Client: The target is an Amphi-Trp domain-containing protein from Pseudonocardiaceae.

Target sequence: MTEQEFAMLVHEVAHEEAPRLFAIVEEYGEQESVRVAGYGVAFEDRAEVSSVEGGFHLSSQSAENARTLFELSSRSAGTRRAHVVWLDGAGSGVAG

Starting minibinder: EDYEILPFSIEIDGAVINFDLYIDEDGEIFYLKVKPEKPLSSKYRFNFLFDDDGILIRIERLR

Consultant: Every structure and every effect on binding discussed here is computed, not measured.

Client: What happens in the first round, with Tyr44Gly and Arg58Asp in the binder?

Consultant: The design ranks about the same, so the starting sequence remains the baseline. Position 44 has no lasting contact with the target either way. Arg58 only grazes the target's Ser76, and losing that contact to aspartate appears to cost little.

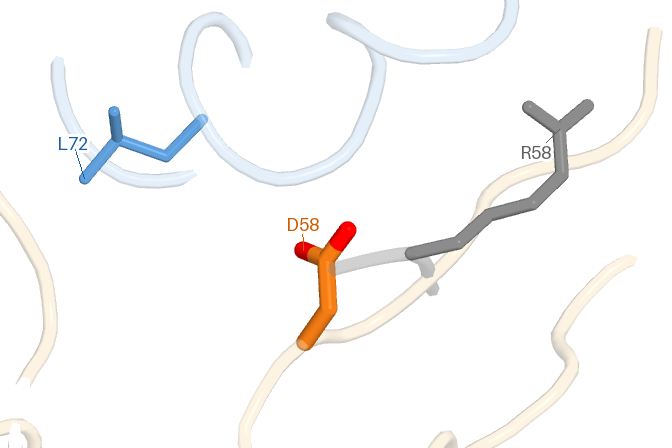
Arg58Asp near target Leu72, with the old binder overlaid on the new pose, the old side chain gray, the new one orange and the target's residues blue. Only one of the repeated predictions is pictured each time, with dashes for its possible hydrogen bonds; only those that persist from model to model count as bonds in the text.

Client: What about Phe8His with Leu56Ile?

Consultant: That ranks worse and is dropped. Phe8, on the binder's first strand, nestles among target Leu58, Ser60, Asn65 and Leu69, while binder Leu56 makes no regular contact. The variant cannot be placed reliably. A smaller, more polar ring probably suits the target's leucines less well, though the swaps aren't separated.

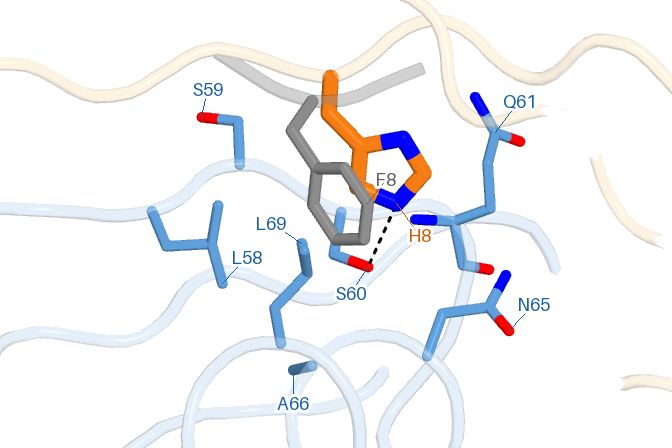
Phe8His with target Leu58, Ser60, Asn65 and Leu69.

Client: And Ser9Asn with Ile57Leu?

Consultant: The ranking is essentially unchanged, and neither is kept. Binder residue 9 hydrogen-bonds to target Ser59 backbone to backbone, which asparagine does too. Binder position 57 stays out of contact. Elsewhere, the binder's Phe46 leaves target Phe56 without an evident penalty.

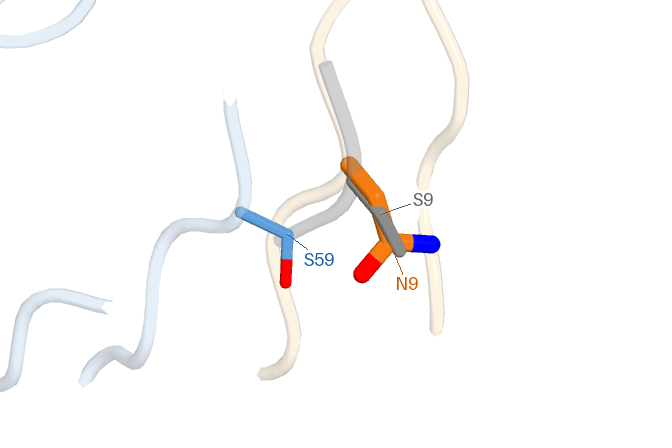
Ser9Asn beside target Ser59.

Client: How do Ile12Ala and Ile17Leu fare?

Consultant: This design is predicted to bind more tightly and becomes the baseline. Ala12 rests against target Phe56 as isoleucine did, and position 17, on the binder's second strand, has no consistent contact before or after. A small side chain may fit more easily beside that ring, but the contacts don't show which swap helps.

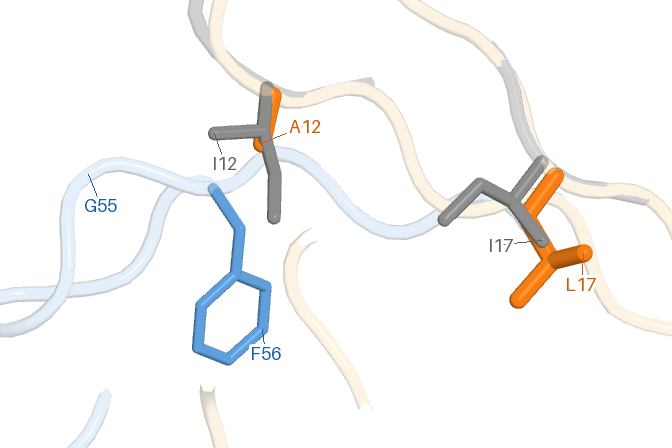
Ile12Ala and Ile17Leu with target Gly55 and Phe56.

Client: On that baseline, what do Leu6Phe and Ile10Met do?

Consultant: Predicted binding weakens, so both are discarded. These first-strand positions keep their partners: 6 lies against target Asn65, and 10 against target Phe56 and Leu58. The bulkier ring or the more flexible methionine may fit less neatly, though the contacts alone give no explanation.

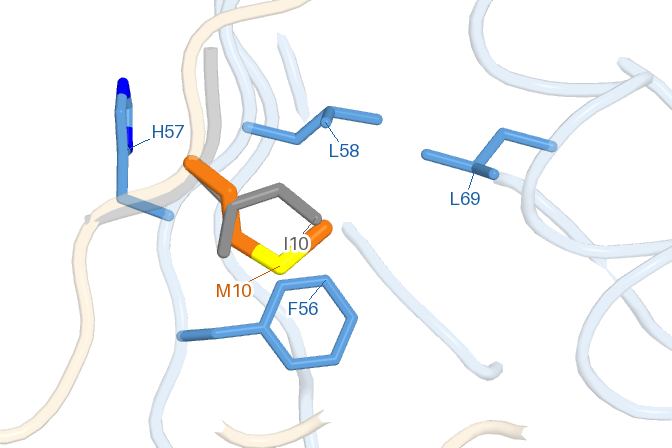
Ile10Met with target Phe56, His57, Leu58 and Leu69.

Client: Suppose Leu6Phe comes with Ile10Val instead?

Consultant: It ranks far worse than the baseline, which stays. No dependable arrangement of the complex emerges. Since the previous round also has Phe6, valine looks poorer than methionine at position 10 in that setting, perhaps because it is too short to cover target Phe56 and Leu58.

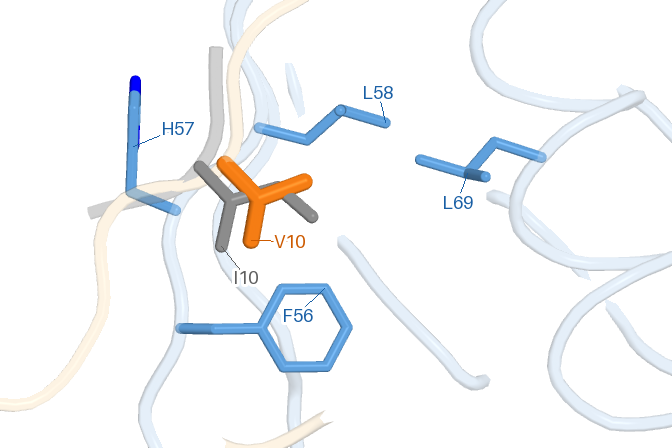
Ile10Val with target Phe56, His57, Leu58 and Leu69.

Client: What about Phe8His together with Glu28Val?

Consultant: The pair is predicted to bind much more weakly and is set aside. It replaces both the phenyl ring between target Leu58 and Leu69 and the loop glutamate that forms a salt bridge with target Arg75. Valine cannot pair with a charge, so both losses may matter, but the variant's placement is too uncertain to tell.

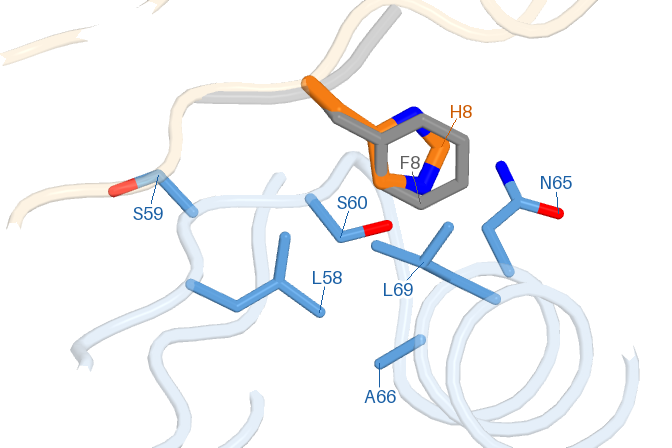
Phe8His amid target Leu58, Ser60, Asn65 and Leu69.

Client: And Phe8His with Ala12Ser?

Consultant: That ranks far worse, leaving the baseline in place. There is no trustworthy model of how it docks. Both swaps add polarity where the binder meets nonpolar surface, at the target's leucines for position 8 and its Phe56 for position 12, which plausibly makes burial costlier.

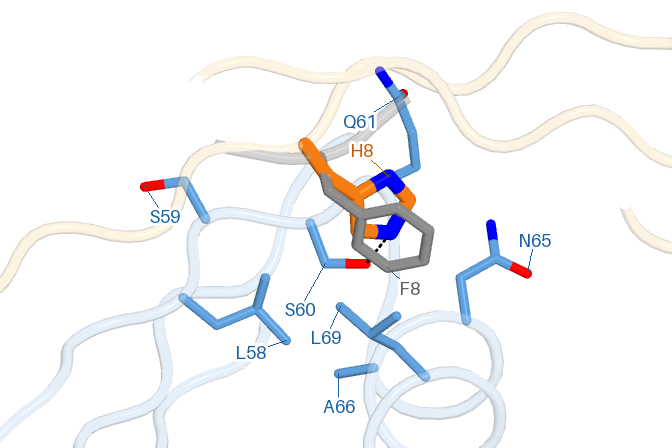
Phe8His facing target Leu58, Gln61, Asn65 and Leu69.

Client: What comes of Arg58Leu and Arg61Tyr?

Consultant: Binding is expected to be weaker, so both arginines stay. On the baseline's fifth strand, Arg58 brushes target Ser76 and Arg61 lies against target Phe56. Neither replacement holds a contact, and binder Phe46 also parts from Phe56. Because Arg58Asp was tolerated earlier, I suspect position 61, without proof.

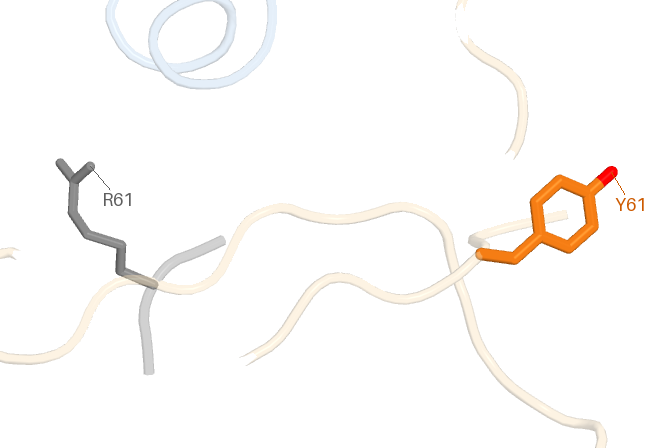
Arg61Tyr, with the old binder overlaid on the new pose and no target residue near enough to draw.

Client: How about Glu11Arg with Ile57Val?

Consultant: It ranks level with the baseline and isn't adopted. Arg11 keeps the backbone hydrogen bond to target His57 and also leans on that residue, while binder Ile10 loses target Leu58. Binder position 57 remains uninvolved. Tolerance of a charge reversal suggests that position 11 works mainly through its backbone.

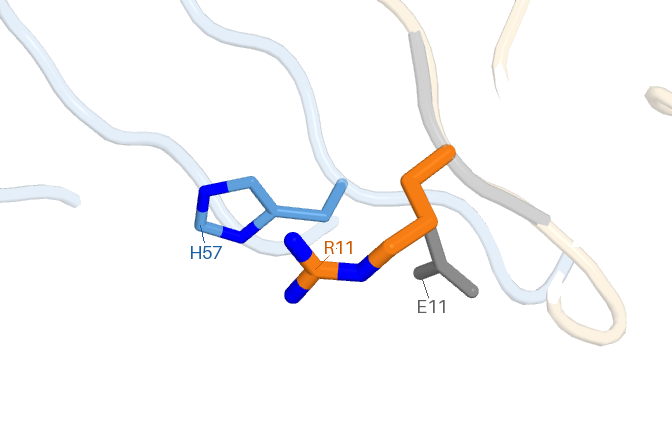
Glu11Arg beside target His57.

Client: What do Phe8Asn and Ala12Tyr give?

Consultant: Much weaker predicted binding, and neither goes forward. The binder has no well-defined position on the target. Asparagine probably cannot replace the phenyl ring against target Leu58 and Leu69, and tyrosine might crowd target Phe56.

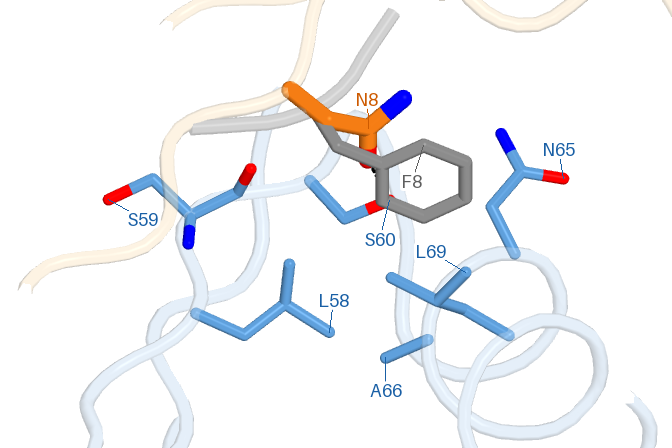
Phe8Asn with target Leu58, Ser60, Asn65 and Leu69.

Client: And Phe8Lys with Ala12Ser?

Consultant: This ranks far below the baseline and is dropped. The docking is unreliable, so I can only infer that lysine's charge is unwelcome among the target's leucines. Serine beside target Phe56 may add to the cost.

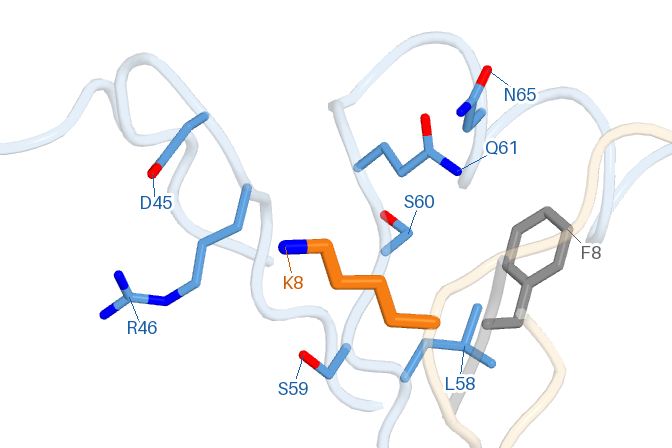
Phe8Lys with target Asp45, Arg46, Leu58, Ser60 and Asn65.

Client: What if Phe8Gln accompanies Ala12Ser?

Consultant: It is predicted to bind far more weakly, so the baseline holds. Glutamine is uncharged, yet again no credible complex forms. Every polar replacement of Phe8 fares poorly, which points to a need for its hydrophobic ring, although each comes with a second swap.

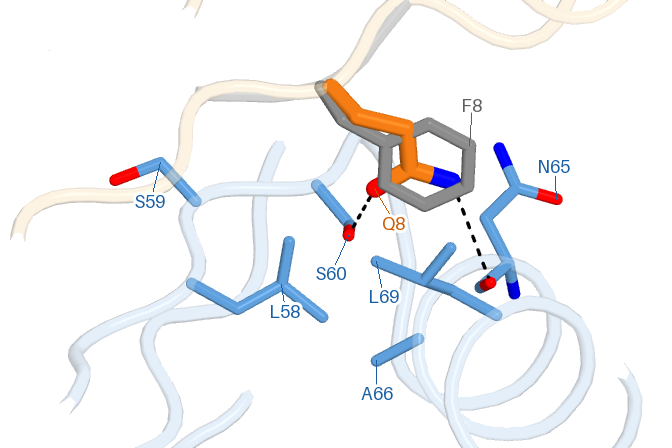
Phe8Gln with target Leu58, Ser60, Asn65 and Leu69.

Client: How does the round with Ser9Asp and Leu49Glu turn out?

Consultant: It is predicted to bind much more tightly, and both swaps enter the baseline. Asp9 keeps the backbone bond to target Ser59, and position 49, on the binder's fourth strand, has no stable contact in either form.

The changes lie elsewhere. Binder Phe46 reaches target Leu69, and binder Glu60 and Arg61 gain hydrogen bonds to target Ser76 and Ser73, respectively. Meanwhile binder Ile10 releases target Phe56 and Leu58, and binder Phe19 releases Leu69. The binder seems to settle its later strands against the target's helix, but neither swap can be credited alone.

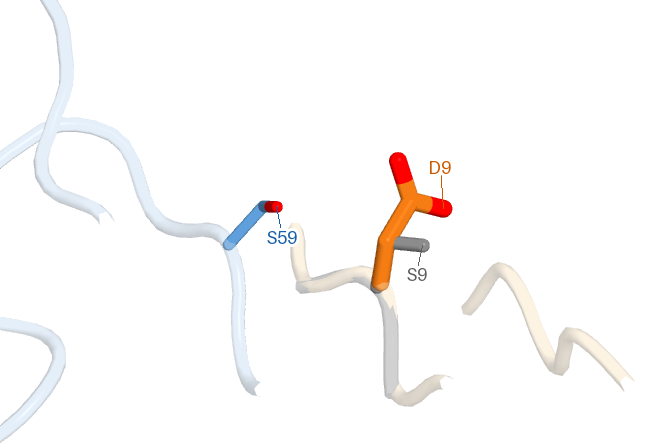
Ser9Asp beside target Ser59.

Client: From there, what about Asp9Ser with Arg45Asn?

Consultant: The design ranks far worse and isn't kept. Ser9 still bonds to target Ser59, and Asn45, in a binder loop, retains the hydrogen bond to target Gly54's backbone while also resting against it. However, binder Phe46 loses target Leu69, and binder Arg61 loses a hydrogen bond to target Ser73. A looser hold on the helix may explain the drop.

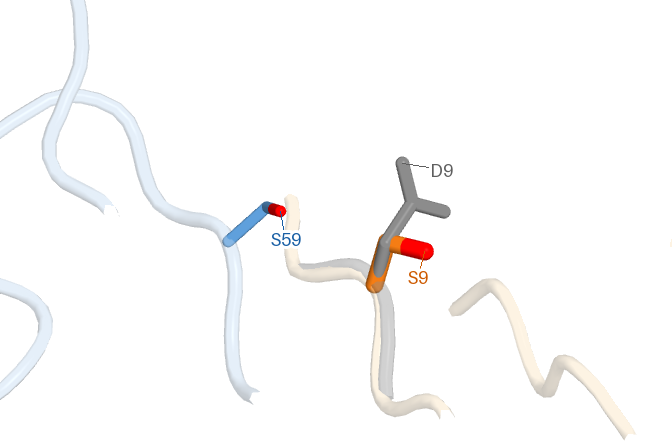
Asp9Ser beside target Ser59.

Client: And Asp24Ser with Arg45Asn?

Consultant: Predicted binding falls sharply, so the baseline stands. Binder position 24 has no persistent contact either way, and this time Asn45 loses target Gly54. The binder's Phe46, Glu60 and Arg61 give up their recently gained helix contacts, while its Ile10 and Phe19 recover their old partners. That looks like a return to the earlier seating. Arg45Asn is common to both rounds, but is never tested alone.

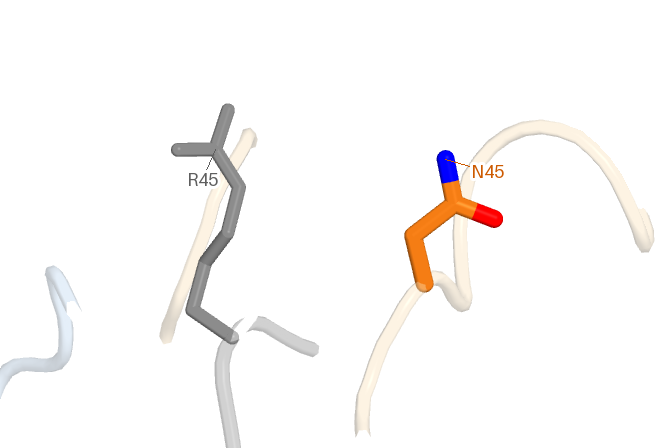
Arg45Asn, with the old binder overlaid on the new pose and no target residue within drawing range.

Client: What do Asp2Asn and Pro39Ile do?

Consultant: They rank much worse and are left out. Neither binder loop position engages the target, before or after. Even so, binder Arg61 loses hydrogen bonds to target Ser73 and Ser74, while binder Ile10, Phe19 and Arg45 settle against target Phe56, Leu69 and Gly54, respectively. Losing a charge or proline's stiffness might shift the binder indirectly.

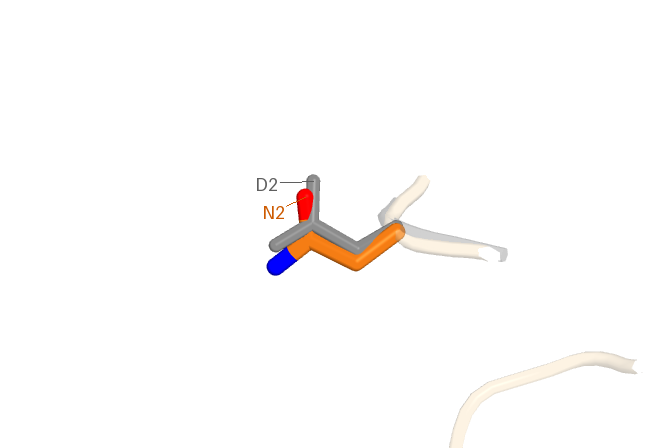
Asp2Asn, with no target residue close enough to show.

Client: And Asp9Ser with Pro39Ile?

Consultant: Far weaker binding is predicted, and the baseline is retained. Ser9 preserves the backbone bond to target Ser59, binder position 39 stays out of contact, and binder Ile10 regains target Phe56. Those contacts don't account for so large a fall. Each swap also appears in another poorly ranked pair, so either could be responsible.

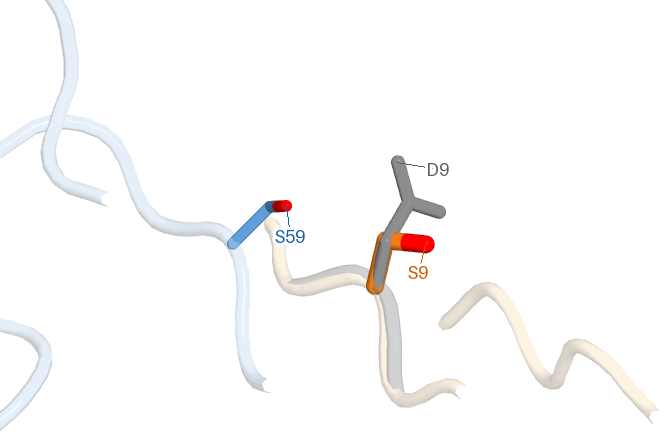
Asp9Ser next to target Ser59.

Client: Which design is best overall?

Consultant: The one carrying Ser9Asp, Ile12Ala, Ile17Leu and Leu49Glu. It ranks far better than the start, and its interface is modelled with confidence.

Final sequence: EDYEILPFDIEADGAVLNFDLYIDEDGEIFYLKVKPEKPLSSKYRFNFEFDDDGILIRIERLR

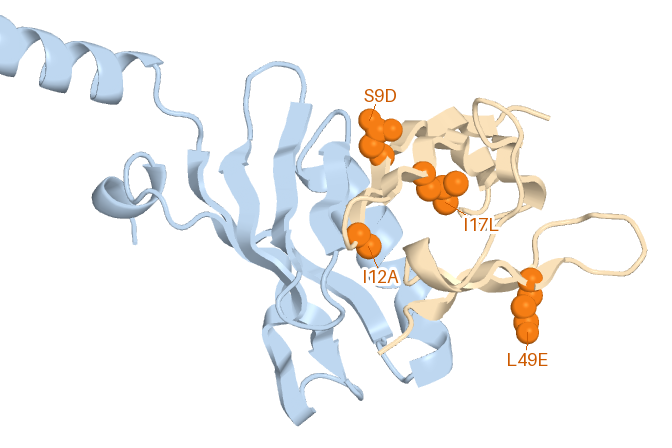
The whole final complex, with the target pale blue, the binder pale orange and the side chains that differ from the start as orange spheres.

Client: So what does this target want from a binder?

Consultant: The predictions favor a first strand that pairs with the target's own, through backbone bonds from binder positions 9 and 11 to target Ser59 and His57. Those bonds survive several side chains, though the best design has aspartate at 9. On that strand, the predictions favor phenylalanine at 8 against target Leu58 and Leu69, and a small nonpolar alanine at 12 beside target Phe56.

They also favor a broad hold on the target's helix. The binder's hydrophobic Ile29, Phe46 and Ile59 cover target Leu69, Leu72 and Ser73 between them, while its acidic Glu28 and Glu60 meet target Arg75 and Ser76. The binder's long, positive Arg61 lies against target Phe56 and Phe70, hydrogen-bonds to Ser73 and Ser74, and forms a salt bridge with target Glu26. Binder Arg45 adds a hydrogen bond to the target's loop at Gly54.

Above all, the predictions argue against polar or charged residues at binder position 8. They also discourage shortening Ile10, even though it ends up without a steady contact, and replacing Arg45, Arg61 or Pro39. All of this rests on paired swaps, and positions that never touch the target can still change how the binder is predicted to sit.